Student: Which surface of the target does this binder cover?

Tutor: The target is citrate lyase holo-[acyl-carrier protein] synthase from Dethiosulfovibrio. The binder, an 85-residue helical minibinder, covers its N-terminal helix, where greasy and charged side chains mix, and a neighbouring patch of helix and loop from much later in the chain. Every statement here about binding rests on a prediction, and the structures too are computed rather than measured.

Student: Here is the target: MGYESMDLILAAREARWNLRKQLSRTYGKPVLSLSMTVPGPDKSAPGIFWALRVISDEVEKTLGYVLSRRSDLDGSDGPSVHWVVDLSGRELKKKALAIEESHGLGRIADLDVLDENGAPLGRSDLGFPPRRCLICDRPAKECSYCRRHGLSELLEAIEGILEKSGWRE

And the starting binder: MIEEILEEMIELLAEGEEEEAYEKLREALEIVFKRNGKPLDDRELRKFYRYFKKEFEESGKNEDKLFDLFFEYLDLFGLKVFSDN

Backbone model:
């Protein structure tokens, strides 16, 4: 653990950024990216791959037809799936936020949107409040910033969310 | 104190003051590494700083992602920001 592990995670993150931009430039359409919100060094637990698949299925039911689908299940920064979608970026982000807010696994899913011009769209762009902490009612960044919850407590919360949604090891 | 340094770093990045922002990141990490009894590697810090800048740009200047990246970095080293006592 240390600098070499971080190098692999950041390289995987850069590859993800490059893929999203490549898809955006190639199609000239919005891109939806799903990744899992997992603290700590283990980004690839089997429950996380299962959760990604469950959320991916929900996304595809919601979107119907997509122009392109690309998955990365081997990345050091955890699994991700990307869709190019023939909707406006705002329509796509509304659908993404609905899943994040209503699905049982939505709390540990990160659904990022690049709009039709390749610009990122955030919750505030659509008037949504920040994401909440998994454990308390504060905005998530405030809990990270203050280190209000330890890593083990956060991982227990994630495991509870997985189990409640049907995950069995 | 660490949180104030990070907020200053983000403001400097938004203003394009890249070297001043780097020095703020270095300042924050020096405090954490010293509290944990570990040496800070300047070469690795410069590599990490490039990712801070890139995350900021690629996220549309989203400070939440920068805070997440900073604490993810600490988690990988098992470092504590606050002393237990």
């Amino acid at each position: 653990m240390g600098y070499e592990s971080m190098d692999l995670i950041l390289a995987a993150r850069e590859a993800r950024w490059n893929l999203r931009k490549q898809l955006s430039r190639t199609y000239g359409k919005p891109v939806l990216s799903l990744s899992m919100t997992v603290p700590g060094p283990d980004k690839s637990a089997p429950g996380i791959f299962w959760a990604l698949r469950v959320i991916s299925d929900e996304v595809e039911k919601t979107l119907g037809y997509v122009l392109s689908r690309r998955s990365d299940l081997d990345g050091s920064d955890g699994p991700s799936v990307h869709w190019v979608v023939d909707l406006s970026g705002r329509e796509l982000k509304k659908k993404a936020l609905a899943i994040e807010e209503s699905h049982g696994l939505g709390r540990i899913a990160d659904l990022d949107v690049l709009d039709e011009n390749g610009a990122p769209l955030g919750r505030s762009d659509l008037g949504f409040p920040p994401r909440r902490c998994l454990i308390c009612d504060r905005p998530a960044k405030e809990c990270s910033y203050c280190r209000r919850h330890g890593l083990s407590e956060l991982l227990e919360a994630i495991e509870g969310i997985l189990e409640k949604s049907g995950w069995r090891e | 104190m660490i949180e104030e340094i990070l907020e200053e770093m983000i403001e400097l990045l938004a203003e394009g003051e890249e070297e001043e922002a780097y020095e703020k990141l270095r300042e924050a990490l020096e405090i954490v590494f010293k509290r944990n009894g570990k040496p800070l590697d300047d070469r690795e810090l410069r590599k990490f700083y490039r990712y801070f800048k890139k995350e900021f740009e690629e996220s549309g200047k989203n400070e939440d992602k920068l805070f997440d990246l900073f604490f993810e970095y600490l988690d990988l080293f098992g470092l504590k920001v606050f002393s237990d006592n």

Calling the best design so far the parent, what happens with methionine in place of the binder's Leu79?

Tutor: Predicted affinity decreases. This loop leucine only grazes the target's Arg147, yet with methionine the binder has no reliable placement. So light a contact doesn't explain the loss.

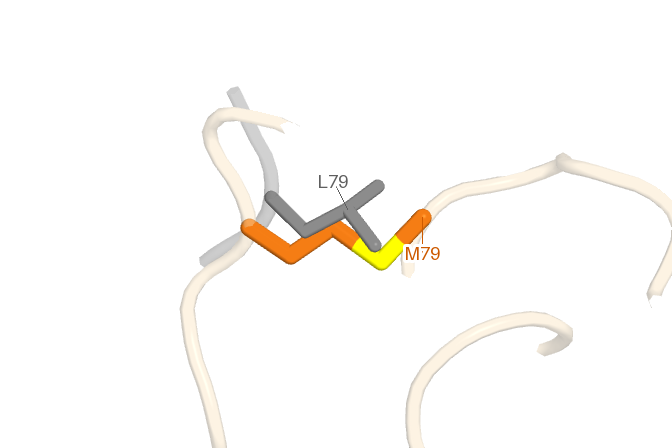
Methionine in place of Leu79, with the old side chain gray and the new one orange; target residues, blue in other close-ups, are too distant to appear. The close-ups each come from a single predicted structure, whose polar contacts are dashed; the text goes by what most predictions agree on, which may be fewer bonds.

Student: What about methionine in place of Tyr51, in helix 3?

Tutor: Predicted binding is about the same, so the parent stays. Both side chains rest against the target's Leu10, Glu14 and Trp17, though only tyrosine hydrogen-bonds to Glu14. Covering this patch may matter more than that bond.

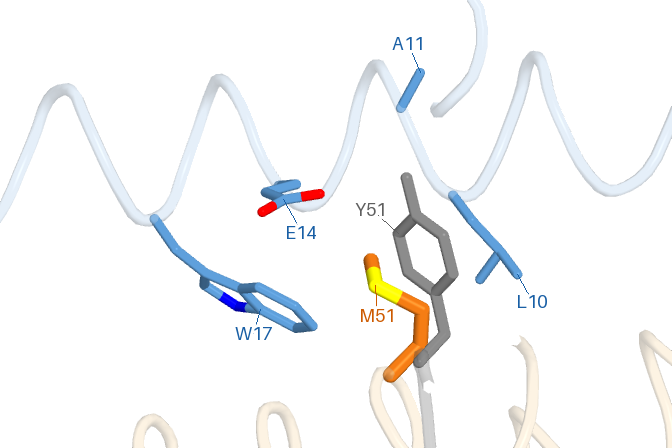
Methionine in place of Tyr51, beside the target's Leu10, Ala11, Glu14 and Trp17.

Student: And tyrosine in place of Phe48, on the same helix?

Tutor: That is expected to hurt. Phenylalanine just brushes the target's Leu10, and the variant's position on the target is uncertain. Perhaps the added hydroxyl lands somewhere too tight or greasy for it.

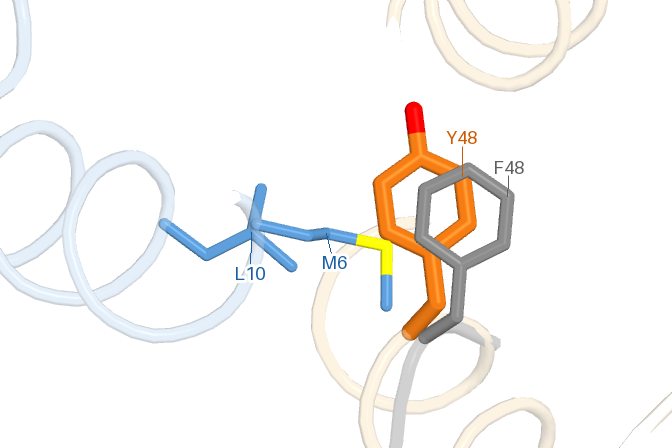
Tyrosine in place of Phe48, near the target's Met6 and Leu10.

Student: Next door, how does glutamine in place of Lys47 fare?

Tutor: It is predicted to diminish binding. Lysine forms a salt bridge with the target's Asp7, which neutral glutamine cannot do, and no convincing complex emerges. The positive charge probably matters here.

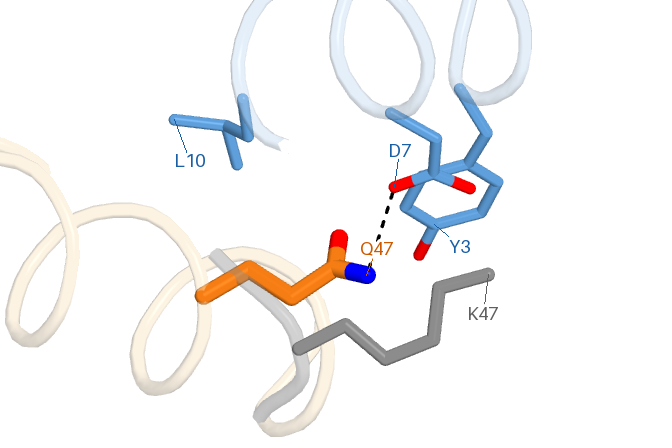
Glutamine in place of Lys47, with the target's Tyr3, Asp7 and Leu10.

Student: What does arginine in place of Lys54 do, further along helix 3?

Tutor: Predicted affinity increases, and this becomes the parent. Arginine keeps the salt bridge to the target's Glu14 and the packing against Trp17, and adds a hydrogen bond to Asn18. Its broad, flat charged group plausibly serves these neighbours together. Nearby, the binder's Glu55 pairs with the target's Arg13 and the binder's Glu58 with the target's Arg20, while Tyr51 on the binder gives up its hydrogen bond.

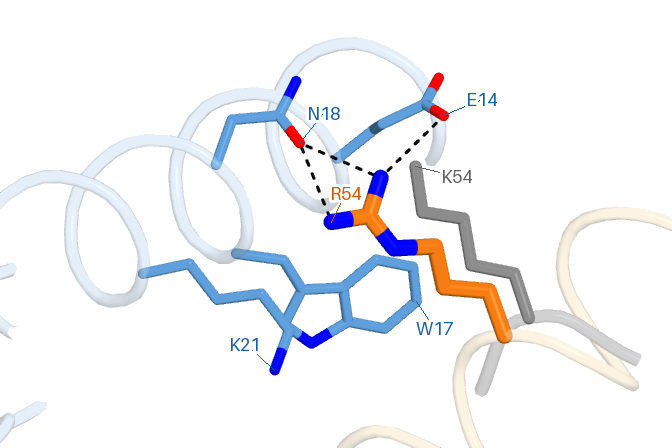
Arginine in place of Lys54, among the target's Glu14, Trp17, Asn18 and Lys21.

Student: Over in helix 1, what about glycine in place of Ile2?

Tutor: Predicted affinity decreases sharply. Isoleucine has no lasting contact with the target, so the contacts don't explain why the variant lacks a dependable placement. Glycine may loosen the helix or the binder's own packing.

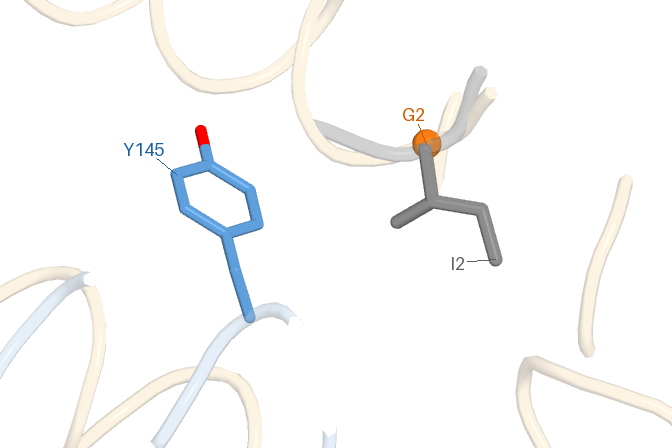
Glycine in place of Ile2, near the target's Tyr145.

Student: And lysine in place of Phe82, in the binder's tail loop?

Tutor: This change is expected to hurt. Phenylalanine lies against the target's Cys146 and Arg147, whereas lysine finds no stable partner. The bridge from the binder's Glu55 to the target's Arg13 also goes. A flexible positive chain seems a poor substitute for a ring beside an arginine.

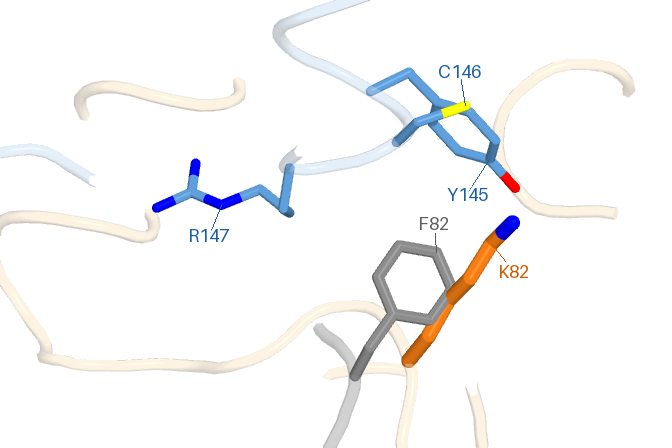
Lysine in place of Phe82, beside the target's Tyr145, Cys146 and Arg147.

Student: Suppose one step puts phenylalanine in place of Glu55, asparagine in place of Glu72 and tryptophan in place of Phe82?

Tutor: Together they are predicted to diminish binding greatly. In the parent, Glu55 in helix 3 and Glu72 in helix 4 both pair with the target's Arg13, and Glu72 also with its Lys43. The variant removes both acids, enlarges the ring beside the target's Cys146 and Arg147, and cannot be placed with confidence. Lost charge pairing is a reasonable suspect, but no single change can be blamed.

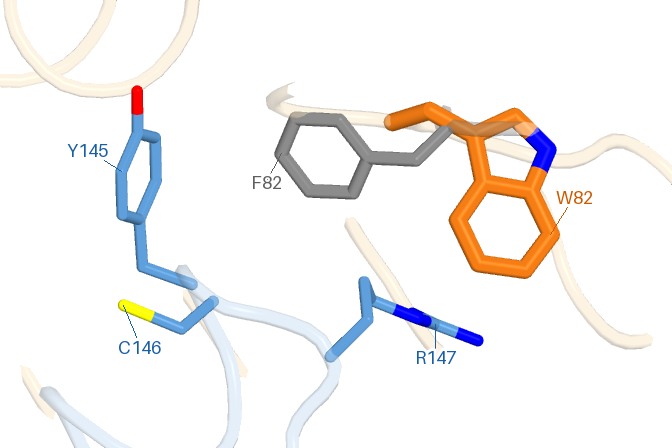
Tryptophan in place of Phe82, with the variant laid onto the parent's pose near the target's Tyr145, Cys146 and Arg147.

Student: What about tryptophan in place of Glu55, alone?

Tutor: Predicted affinity decreases. Glutamate touches the target's Trp17 and forms a salt bridge with Arg13; tryptophan touches both but cannot make the bridge. The binder's Glu58 also loses its hold on the target's Arg20. Extra bulk apparently doesn't repay the missing charge.

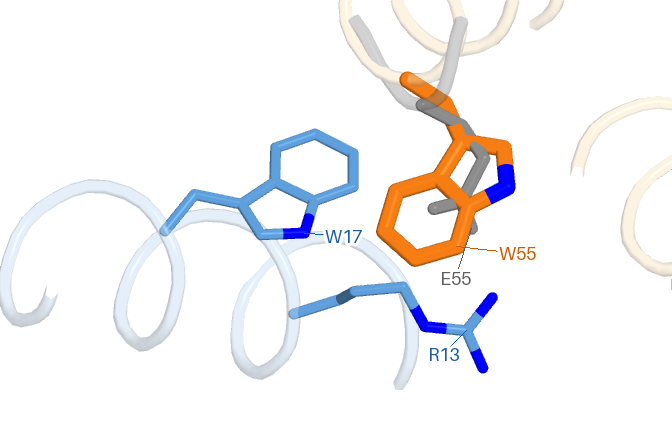
Tryptophan in place of Glu55, with the target's Arg13 and Trp17.

Student: In helix 4, how does alanine in place of Leu76 do?

Tutor: It is predicted to boost binding, and joins Arg54 in the parent. Leucine meets the target's Met6, Ile9 and Pro41, while alanine reaches only Met6, so packing doesn't explain the gain. Leucine may fit awkwardly. The binder's Glu72 also no longer sits close to the target's Asp77, which could ease repulsion.

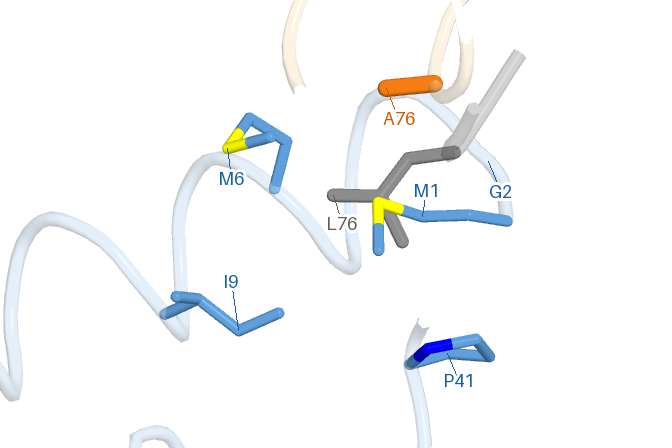
Alanine in place of Leu76, near the target's Gly2, Met6, Ile9 and Pro41.

Student: Now take tryptophan in place of Ile2, leucine in place of Glu44 and phenylalanine in place of Ala76. What follows?

Tutor: The combination is expected to help, and all three changes carry forward. The binder shifts on the target. Its Trp2 rests on the target's Ser144, where isoleucine only skimmed Tyr145. Position 44, in helix 3, trades a hydrogen bond to the target's Tyr3 for greasy contact with Met6. Phe76 spreads beyond Met6 to the target's Gly2, Ser5, Ile9, Gly40 and Pro41.

Elsewhere, the binder's Glu7 engages the target's Lys141 and Tyr145, and the binder's Arg43 pairs with the target's Asp7. The binder's Glu55 loses its salt bridge, and Arg54 its hydrogen bond to the target's Asn18. This step alone can't divide the credit.

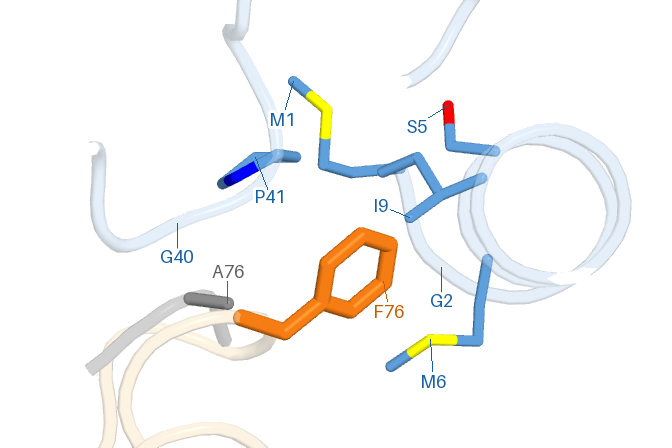
Phenylalanine in place of Ala76, with the old binder laid onto the new pose beside the target's Gly2, Ser5, Met6, Ile9, Gly40 and Pro41.

Student: What happens with methionine in place of Asp64, early in helix 4?

Tutor: Predicted affinity decreases steeply. Aspartate sits against the target's Pro130 and hydrogen-bonds to the backbone of Ala140 and Lys141. Methionine merely leans on Lys141, and the binder's Trp2, Glu3 and Glu7 lose packing contacts. The short carboxylate probably anchors this side of the interface.

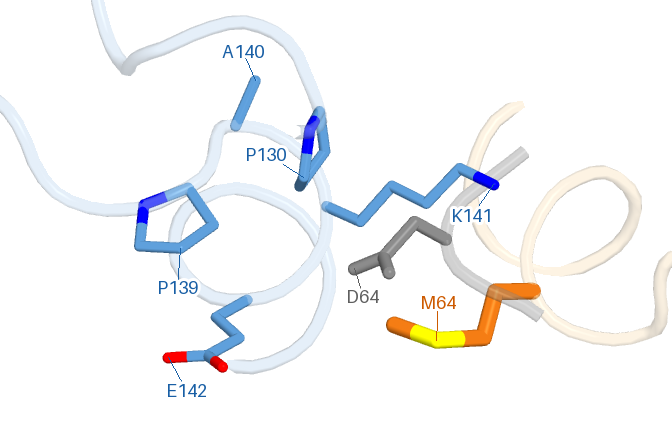
Methionine in place of Asp64, near the target's Pro130, Ala140 and Lys141.

Student: And tyrosine in place of Phe71, on that helix?

Tutor: Predicted affinity holds roughly level, and the parent keeps phenylalanine. Either ring lies against the target's Ser144 and Arg147. The hydroxyl adds a hydrogen bond to the backbone of Ser144, but the binder's Glu7 and Phe48 lose contacts, which may cancel the benefit.

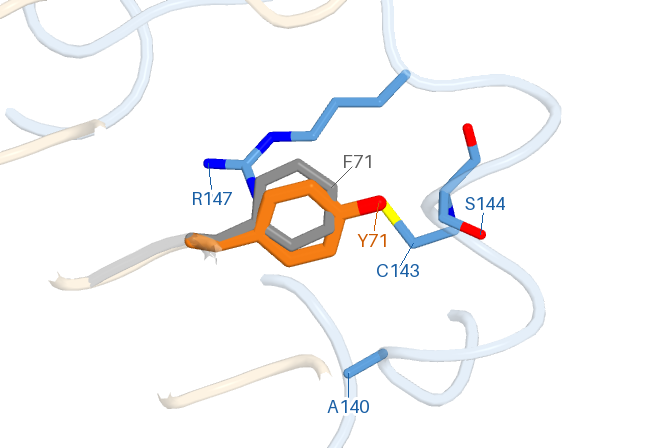
Tyrosine in place of Phe71, with the target's Ala140, Cys143, Ser144 and Arg147.

Student: What about asparagine in place of Leu29, in helix 2?

Tutor: That is expected to hurt badly. Neither residue makes a persistent contact with the target, yet the binder's Trp2 and Glu7 let go of the target's Ser144 and Lys141, respectively. A polar side chain may disturb the core that holds the binder's helices in position.

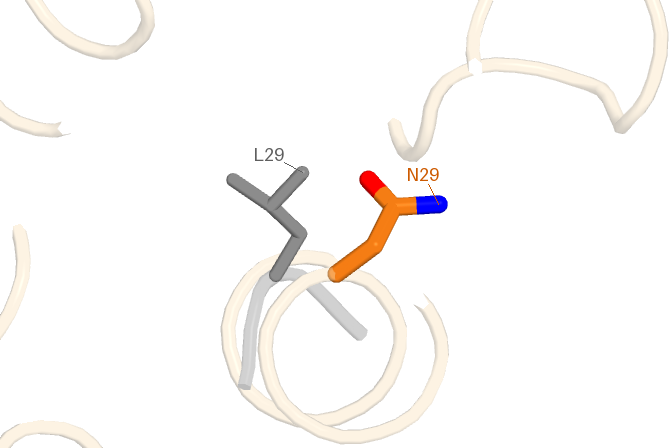
Asparagine in place of Leu29, with the old binder laid onto the new pose and no target residue near enough to draw.

Student: How about phenylalanine in place of Tyr51, tyrosine in place of Phe71 and lysine in place of Phe77 together?

Tutor: This step is predicted to diminish binding. The binder shifts, and Phe51 lacks tyrosine's hydrogen bond to the target's Arg13, though its packing extends to Glu14 and Trp17. Tyr71 bonds to the backbone of the target's Tyr145 but leaves Ser144. Lys77, in helix 4, touches the target's Tyr3 where phenylalanine touched Gly2. Tyr71 alone makes little predicted difference, which points toward the other changes or the combination.

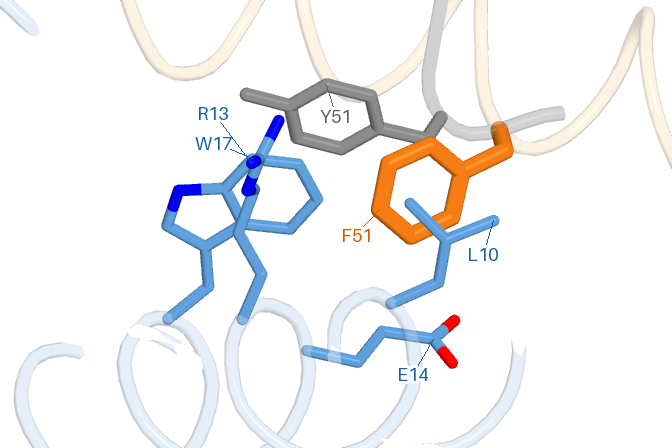
Phenylalanine in place of Tyr51, beside the target's Leu10, Arg13, Glu14 and Trp17.

Student: And alanine in place of Phe76?

Tutor: Predicted affinity decreases greatly. Of the ring's broad contact with the target's N-terminal helix, Gly40 and Pro41, alanine retains only Met6. The binder shifts, and its Trp2 and Glu7 lose contacts. This isolates Phe76 as important alongside Trp2 and Leu44. Since alanine is favored over leucine in an earlier parent, shape and surroundings seem to count for more than size alone.

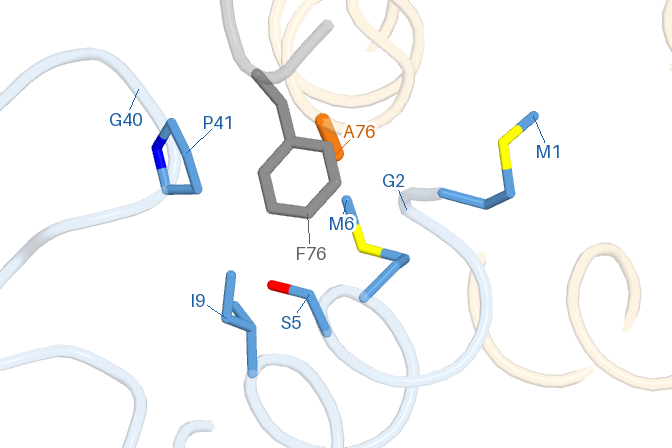
Alanine in place of Phe76, near the target's Gly2, Ser5, Met6, Ile9, Gly40 and Pro41.

Student: Which design is best overall?

Tutor: The one with tryptophan in place of Ile2, leucine in place of Glu44, arginine in place of Lys54 and phenylalanine in place of Leu76. It is predicted to bind far better than the start, and its interface is modelled with confidence.

Its sequence is: MWEEILEEMIELLAEGEEEEAYEKLREALEIVFKRNGKPLDDRLLRKFYRYFKREFEESGKNEDKLFDLFFEYLDFFGLKVFSDN

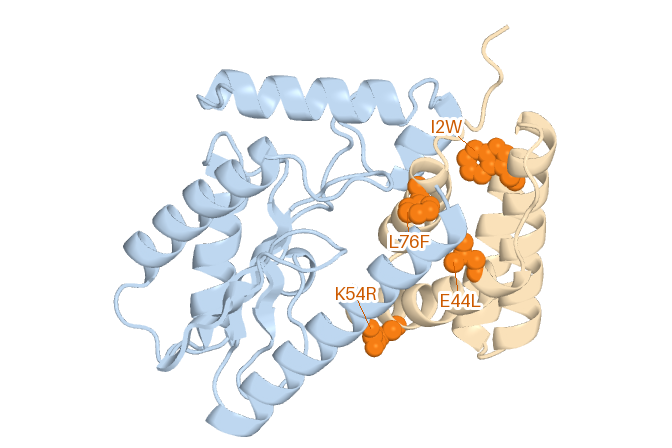
The whole final complex, with the target pale blue, the binder pale orange and the side chains that differ from the start as orange spheres.

Student: So what does this target want from a binder?

Tutor: The predictions favor greasy packing bordered by matched charges, carried mainly by helices 3 and 4. On helix 4, that means phenylalanine at 76 against the target's Met6, Ile9 and Pro41, and aspartate at 64 to bond with the target's backbone. Either phenylalanine or tyrosine serves at 71. On helix 3, they favor a positive charge at 47 for the target's Asp7, arginine at 54 for its Glu14 and Trp17, and a sizeable side chain at 51 to cover its Leu10. Phenylalanine suits positions 48 and 82. The binder's Trp2, Leu44 and Glu72 belong to the favored design, though their separate worth is unknown.

The predictions argue against swapping the acids at 55 and 64 for greasy bulk, neutralizing 47 or putting lysine at 82. They also disfavor glycine at 2, asparagine at 29 and methionine at 79, so positions with little or no target contact need care too.